The surface this binder covers lies along one helix of the target, together with the loop leading into it and parts of neighboring helices. It offers both hydrophobic and charged side chains. The target is small ribosomal subunit protein uS15 from Synechococcus elongatus, and the binder is a nanobody. All structures and binding outcomes here are computed predictions; none comes from an experiment.

Target sequence: MSLTQARKQEIFEAYQIHPTDTGSADVQVAVLSERISRLSQHLQQNKKDFASRTGLLRLIGQRKRLLAYILKQDRDRYKALIERLGIRG

Starting nanobody: QWQLVESGGGLVQAGGSLRLSCTASGFTFSNLAMGWYRQTAGNEREWVAFILRSGDILYADSVKGRFTISRDNAKNTVYLQMNSLKPEDTAVYYCAAVDASGPGGWHWGQGTPVTVSS

Predicted structure:
């Protein structure tokens, strides 16, 4: 019980998901995907922007953890989301 | 200083329609992904609809086919057209915005109450 609660709090803090937020993980993945795309494009033109590179890696990690959460809850929902957003596994 | 200002809430009979507006200031509007959440007393906040910078739209299953989200970049405004309203849609509706170009973070409006009477 306490490990599950601690993990829920960690997810909320890391992904800025509100503690009472339900059903919004898809939206968070979609928003992260747009942020990742923009930052990747920026870095193609500014390869020495190491702060932005660190930020990109953090966003990719955040999206990966949210996708793992969605997959655990509903495999069909996960598949639909990654197809819609063009995310490669 | 940024602001998100909601309007258009009110009292409406079941089967009726309302249009909510959210005007954003203090942002570069074209960088925002925006949408709507709702909350009833004592319950969890529920996602309703979201429109991305790309124009891609996501709806919660409970409103799909009845609600339509749109944006007007010239007016810095996002709209939620709510049709075929049900008493279950009664809630405070919050505008939400995420600036994808900055350090991030979710920004919330103060909320606009919607009551659907039977």
């Amino acid at each position: 019980m306490s490990l599950t609660q601690a993990r829920k709090q960690e997810i909320f803090e890391a992904y800025q998901i509100h503690p009472t937020d339900t059903g919004s993980a898809d939206v968070q993945v979609a928003v992260l995907s747009e942020r990742i795309s923009r930052l990747s494009q920026h870095l193609q033109q500014n390869k020495k922007d190491f702060a932005s590179r660190t930020g990109l890696l953090r966003l990719i990690g955040q999206r990966k953890r949210l996708l793992a959460y969605i997959l655990k809850q509903d495999r069909d929902r996960y598949k639909a989301l990654i197809e819609r957003l063009g995310i490669r596994g | 200083q940024w602001q998100l200002v909601e309007s258009g809430g009110g009292l409406v009979q079941a089967g009726g329609s309302l249009r909510l507006s959210c005007t954003a200031s203090g942002f570069t509007f074209s960088n925002l992904a925006m949408g709507w959440y709702r909350q009833t007393a004592g319950n969890e906040r529920e996602w309703v609809a979201f429109i991305l910078r790309s124009g891609d739209i996501l709806y919660a299953d409970s409103v799909k086919g009845r609600f339509t989200i749109s944006r007007d970049n010239a007016k810095n405004t996002v709209y939620l057209q709510m049709n075929s309203l049900k008493p279950e849609d009664t809630a405070v509706y919050y505008c939400a915005a995420v600036d994808a170009s900055g350090p991030g973070g979710w920004h919330w409006g103060q909320g606009t109450p919607v009551t659907v009477s039977s």

Residues are numbered sequentially along each chain, not by an antibody scheme. At the start, the nanobody's framework meets the target near Ser24, its CDR2 loop spans target Val27 to Glu34 and reaches Arg84, and its CDR3 loop touches target Val27, Gln28, Val31 and Arg38. Every mutation is in the binder. Each design is made from, and compared with, the best one so far, called the reference.

Ile57→Asp/Gly105→Asn is level with the reference by the score, so the starting design stays. Asp57 keeps the backbone hydrogen bond to target Arg84 and adds a salt bridge, while position 105 has no steady contact before or after. Elsewhere, binder Trp47 gains a backbone hydrogen bond to target Asp21, and binder Ser54 loses its side-chain bond to target Glu34. A new charge pair does not guarantee a net gain.

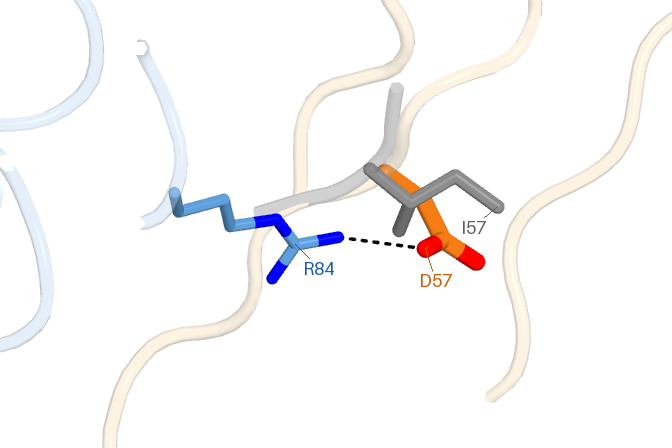
Ile57→Asp beside target Arg84, with the old binder laid onto the new pose; the old side chain is gray, the new one orange and the target's residues blue. The close-ups each come from a single predicted structure, whose polar contacts are dashed; only those that persist from model to model count as bonds in the text.

Leu52→Ala is disfavored by the calculation. In CDR2, the leucine rests against target Ala30 and Glu34; with alanine, the binder cannot be placed reliably. A methyl group is probably too short to fill this space against the helix.

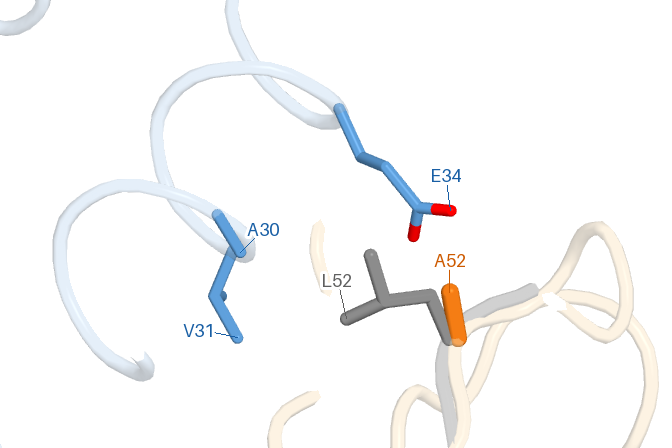
Leu52→Ala laid onto the reference pose, with target Ala30, Val31 and Glu34.

Arg53→Thr is superior by the score and becomes the reference. The CDR2 arginine lies against target Glu34 but brings its positive charge close to target Arg38. Threonine preserves the packing and backbone hydrogen bond with Glu34, and its hydroxyl bonds to both target residues. The likely benefit is that a short, neutral hydrogen-bonding group replaces a source of repulsion.

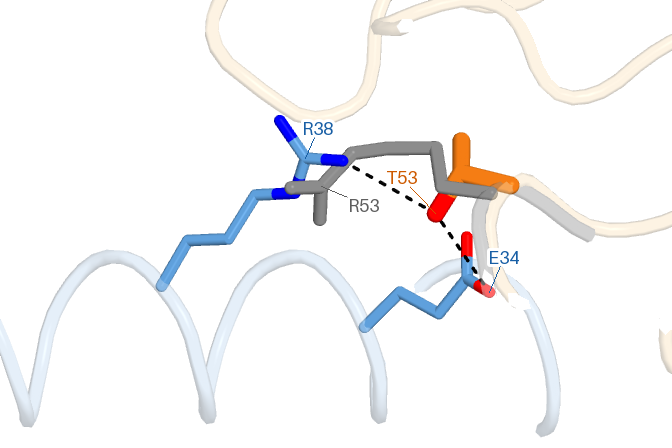
Arg53→Thr beside target Glu34 and Arg38.

The calculation disfavors Thr53→Lys. Threonine's hydroxyl, bonded to target Glu34 and Arg38, is removed, and no dependable pose emerges. Lysine restores a long, positive side chain near Arg38, so the result fits the repulsion inferred for arginine. Thr53 stays.

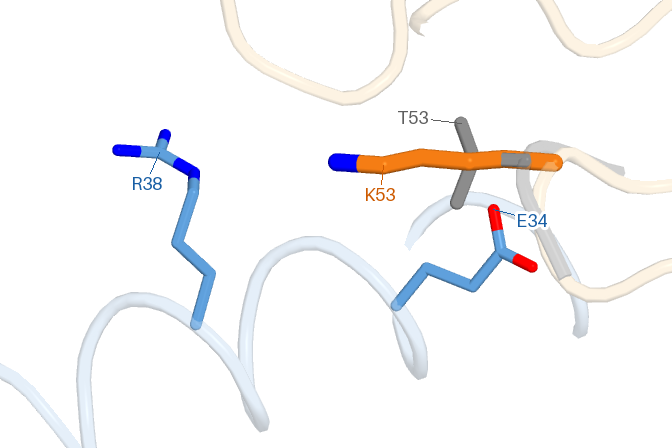
Thr53→Lys with target Glu34 and Arg38.

Leu58→Ile is far inferior by the score. This CDR2 leucine leans on target Arg84, whereas the isoleucine design has no trustworthy placement. The two side chains have the same size and similar hydrophobicity, which points to shape: branching next to the backbone may fit poorly here.

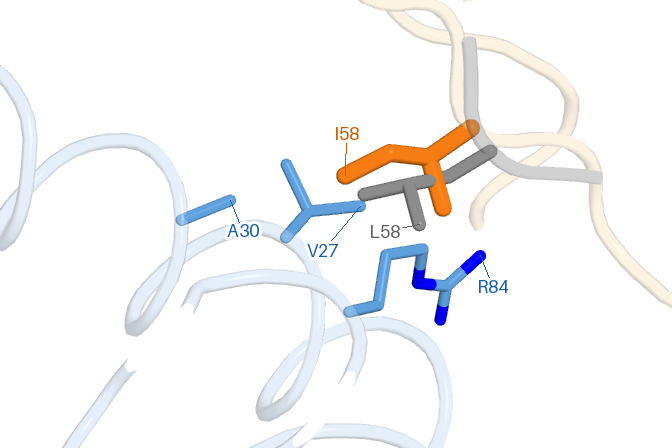
Leu58→Ile among target Val27, Ala30 and Arg84.

Ser101→Lys/Trp106→Ala, both in CDR3, is strongly disfavored by the calculation. In the reference, Ser101 hydrogen-bonds to target Arg38 and Trp106 covers target Ile17 and Val27; after the mutations, the pose is uncertain. Lysine may be repelled by Arg38, and alanine gives up a broad hydrophobic surface. Either or both could be responsible.

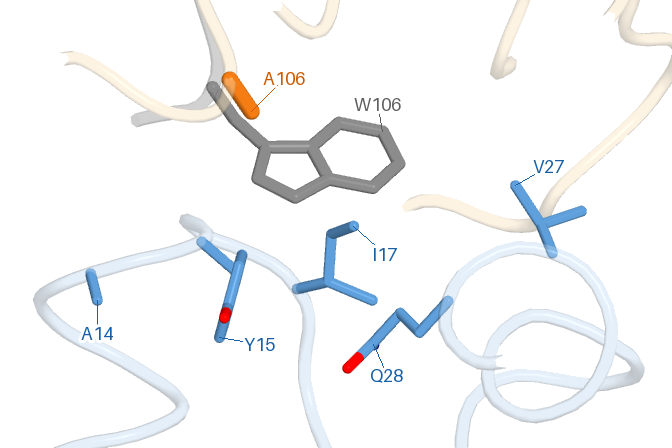
Trp106→Ala laid onto the reference pose, near target Ala14, Tyr15, Ile17, Val27 and Gln28.

Ile57→Thr/Trp106→Phe is favored by the calculation, and both mutations enter the reference. Ile57 by now only grazes target Arg84, whereas Thr57 makes a backbone hydrogen bond to it. The smaller ring of Phe106 remains on target Val27 and meets Thr22 in place of Ile17. Binder Asp99 and Gly104 also gain backbone hydrogen bonds to target Arg35, suggesting that CDR3 settles differently. The credit belongs to the pair, since neither mutation is tested alone.

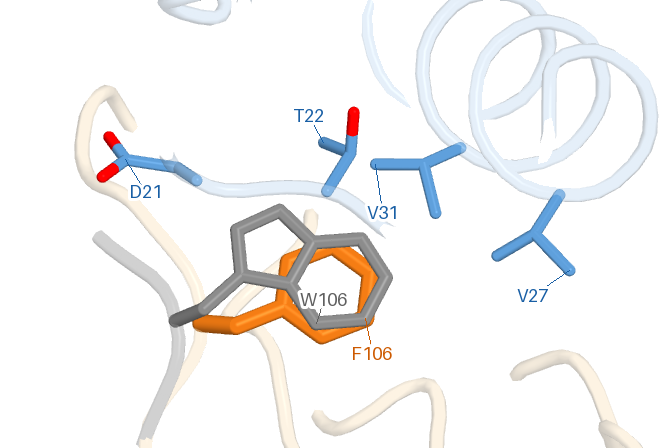
Trp106→Phe with target Asp21, Thr22, Val27 and Val31, the old binder laid onto the new pose.

Gly104→Ala gives a design that is inferior by the score. Alanine touches target Tyr15, but the glycine's backbone hydrogen bond to target Arg35 disappears. Glycine can adopt backbone angles that are costly for other residues, and this part of CDR3 may depend on that freedom.

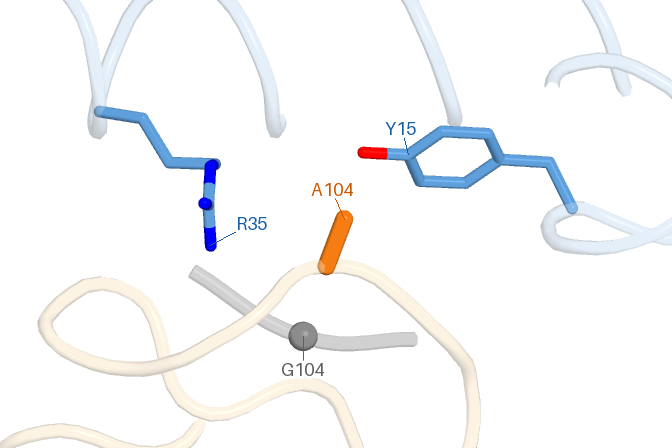
Gly104→Ala with target Tyr15 and Arg35, the old binder laid onto the new pose.

The calculation heavily disfavors Ser54→Gly. The CDR2 serine makes a backbone hydrogen bond to target Glu34, and with glycine the complex has no well-defined arrangement. Glycine could in principle make the same bond, so that contact alone does not explain the loss. Added flexibility or the missing hydroxyl may unsettle the loop.

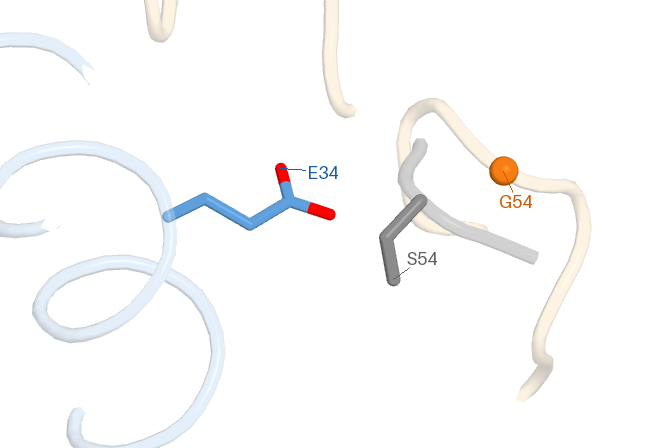
Ser54→Gly next to target Glu34.

By the score, Gly104→Ser is far inferior to the reference. Where glycine offers a backbone hydrogen bond to target Arg35, serine leaves the binder without a reliable pose. Both a small nonpolar and a small polar side chain fare worse here, strengthening the inference that the loop needs glycine's geometry or lack of bulk.

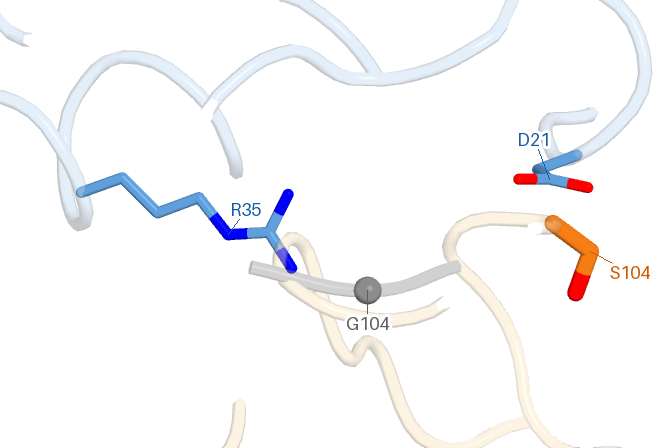
Gly104→Ser laid onto the reference pose, with target Asp21 and Arg35.

Ala100→Val is favored by the calculation and is carried forward. Alanine at this CDR3 position reaches only target Arg38, while valine lies against Glu34, Arg35 and Arg38. Charged side chains have nonpolar stems, and covering them plausibly supplies the gain. Binder Phe50 also gains contact with target Val31. Hydrogen bonds shift as well: target Arg38 exchanges binder Thr53 for Ser30 and Ser101, and target Arg35 loses its bonds to binder Asp99 and Gly102.

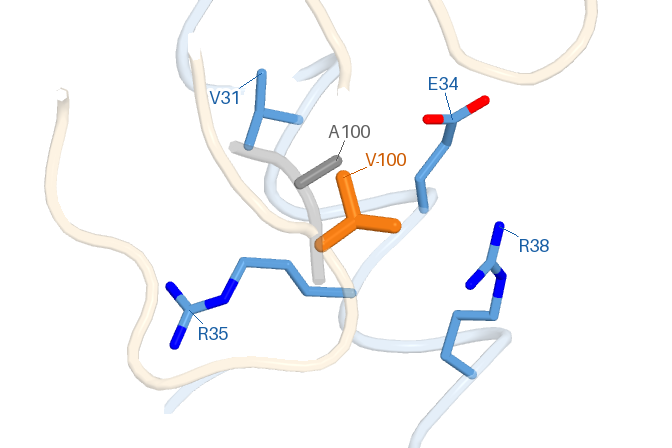
Ala100→Val among target Val31, Glu34, Arg35 and Arg38.

Asp56→Ile is superior by the score and gives the next reference. Despite its complementary charge, the CDR2 aspartate scarcely meets target Arg84; isoleucine packs against it, probably using the arginine's nonpolar stem. In CDR3, Asp99, Gly102 and Gly104 gain backbone hydrogen bonds to target Arg35, while binder Val100 and Pro103 lose their contacts with it and binder Ser101 loses its bond to target Arg38. The effect may therefore be more than local.

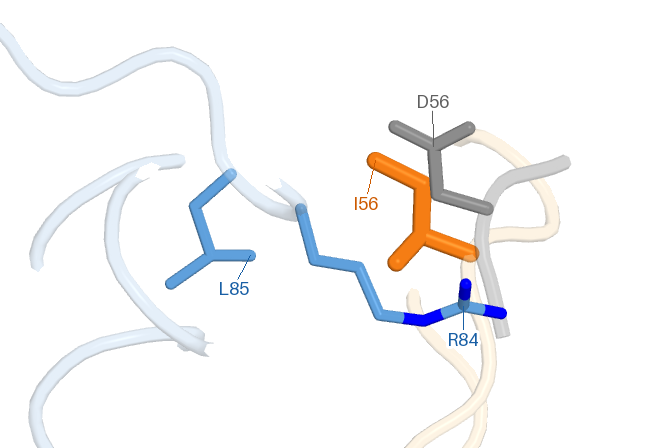
Asp56→Ile beside target Arg84 and Leu85.

Ser30→Gln/Phe106→Met is neither favored nor disfavored by the calculation, and the reference stands. Position 30, in CDR1, keeps its hydrogen bond to target Arg38, as is reasonable for a backbone contact. Methionine does not maintain phenylalanine's contact with target Val27. The contacts do not explain why this loss carries no net cost.

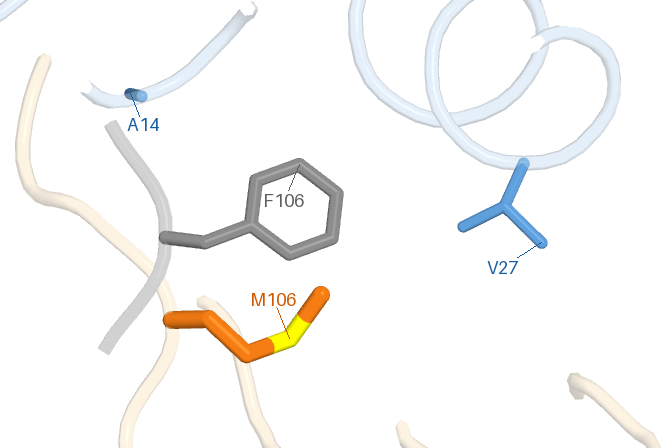
Phe106→Met with target Ala14 and Val27.

Gly105→Gln leaves the score about unchanged and is not kept. The glycine just brushes target Ala14, and glutamine finds no steady partner. Target Arg35 trades backbone bonds with binder Asp99, Gly102 and Gly104 for a bond with Pro103, while binder Ser54 and Ser101 gain bonds to target Glu34 and Arg38, respectively. Unlike its neighbor at 104, this position appears to have room for a side chain.

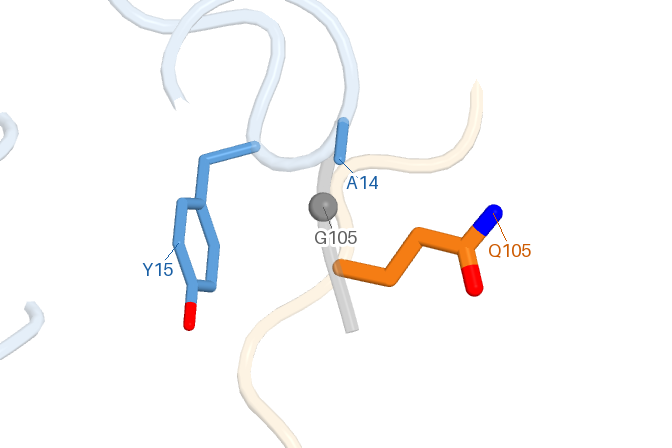
Gly105→Gln near target Ala14 and Tyr15.

Leu58→Val/Phe106→Glu is strongly disfavored by the calculation. Leucine lightly touches target Asp26, Val27, Ala30, Leu81 and Arg84, and the shorter valine no longer reaches Asp26 or Ala30. Glutamate loses the ring's contact with target Val27, and a new bond from binder Ser54 to target Glu34 does not compensate. Valine branches next to the backbone just as isoleucine does, and a charge is ill suited to a hydrophobic patch, so both mutations are suspects.

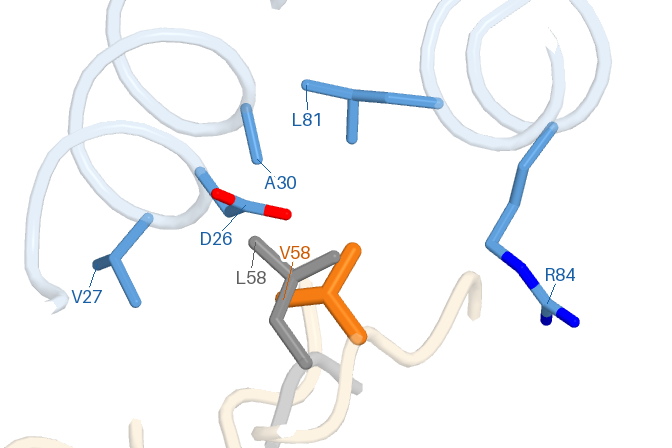
Leu58→Val among target Asp26, Val27, Ala30, Leu81 and Arg84.

Thr53→Ser/Val98→Gln is inferior by the score. Serine keeps the hydrogen bonds to target Glu34 and also bonds to Arg38, but loses threonine's packing on Glu34. In CDR3, Gln98 still touches target Val31, now setting a polar side chain against a nonpolar one. Binder Ser54 gains a bond to target Glu34, while binder Asp99 and Gly104 lose theirs to target Arg35. Poorer hydrophobic contact at either mutated site could explain the outcome.

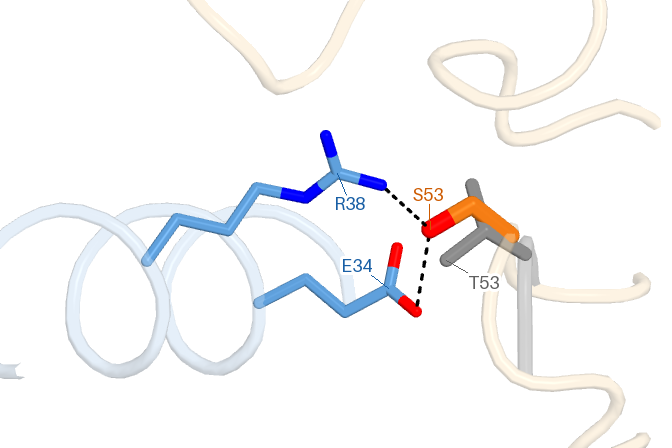
Thr53→Ser beside target Glu34 and Arg38.

The calculation disfavors Ser101→Gly. Serine makes only glancing contact with target Arg38, and glycine has no steady contact. Target Arg35 exchanges backbone bonds with binder Asp99 and Gly104 for a bond with Pro103, and binder Ser54 gains a bond to target Glu34. Similar shifts are harmless with Gly105→Gln, so they explain little; a more flexible CDR3 is one possible cause.

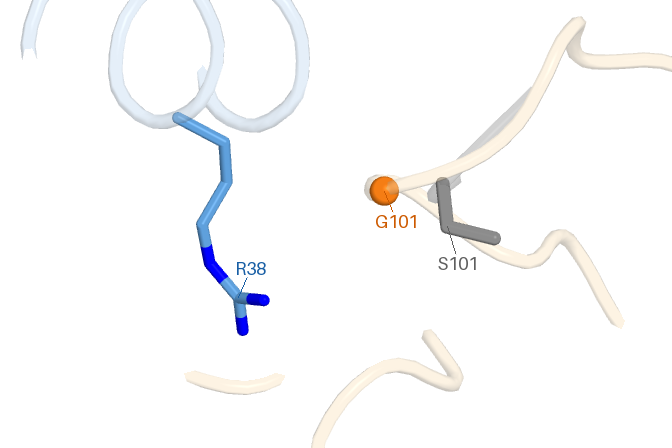
Ser101→Gly near target Arg38.

Thr53→Trp is far inferior by the score. The indole lies against target Glu34 and Arg38, but threonine's backbone and side-chain hydrogen bonds to Glu34 are gone. Although binder Ser54 gains a bond there, binder Trp47, Phe50 and Asp99 lose contacts with target Asp26, Val31 and Arg35, respectively. The large ring seems to disturb the fit well beyond its own site.

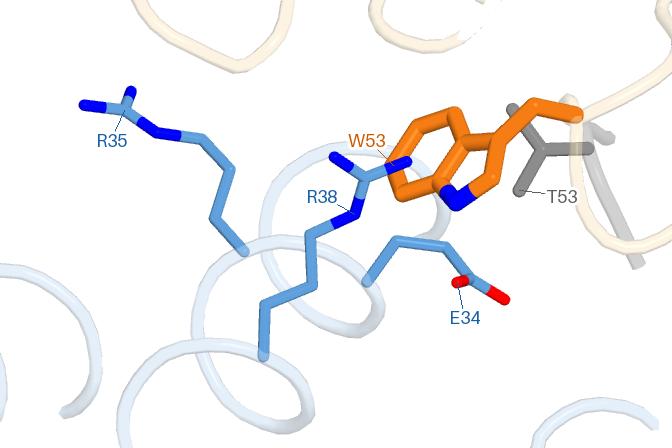
Thr53→Trp with target Glu34, Arg35 and Arg38.

The best design overall is Arg53→Thr/Asp56→Ile/Ile57→Thr/Ala100→Val/Trp106→Phe. It is far superior to the starting nanobody by the score, and its interface is predicted with confidence.

Final sequence: QWQLVESGGGLVQAGGSLRLSCTASGFTFSNLAMGWYRQTAGNEREWVAFILTSGITLYADSVKGRFTISRDNAKNTVYLQMNSLKPEDTAVYYCAAVDVSGPGGFHWGQGTPVTVSS

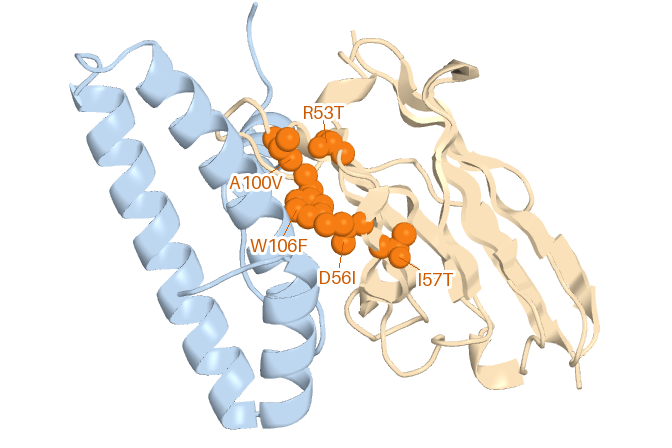
The whole final complex, with the target pale blue, the binder pale orange and the side chains that differ from the start as orange spheres.

Against this target, the predictions favor neutral side chains that pack closely and hydrogen-bond to its charged residues. Around target Glu34, they favor leucine at binder position 52, threonine at 53 and serine at 54, with valine at 100 reaching across to target Arg38. Near target Arg84, they favor isoleucine at 56 and leucine at 58. Threonine at 57 and phenylalanine at 106 are supported as a pair. The hydrophobic patch at target Val27 and Val31 is covered by binder Trp47, Phe50, Val98 and Phe106, while the CDR3 backbone engages target Arg35, with glycine preferred at binder position 104.

The predictions argue against positive or bulky side chains at binder position 53, shortening Leu52, branching next to the backbone at 58, and glycine at 54 or 101. Alanine or glutamate at 106 also looks unpromising, though each appears only alongside another mutation. Position 105 is tolerant, but the side chains tried there bring no predicted gain in binding.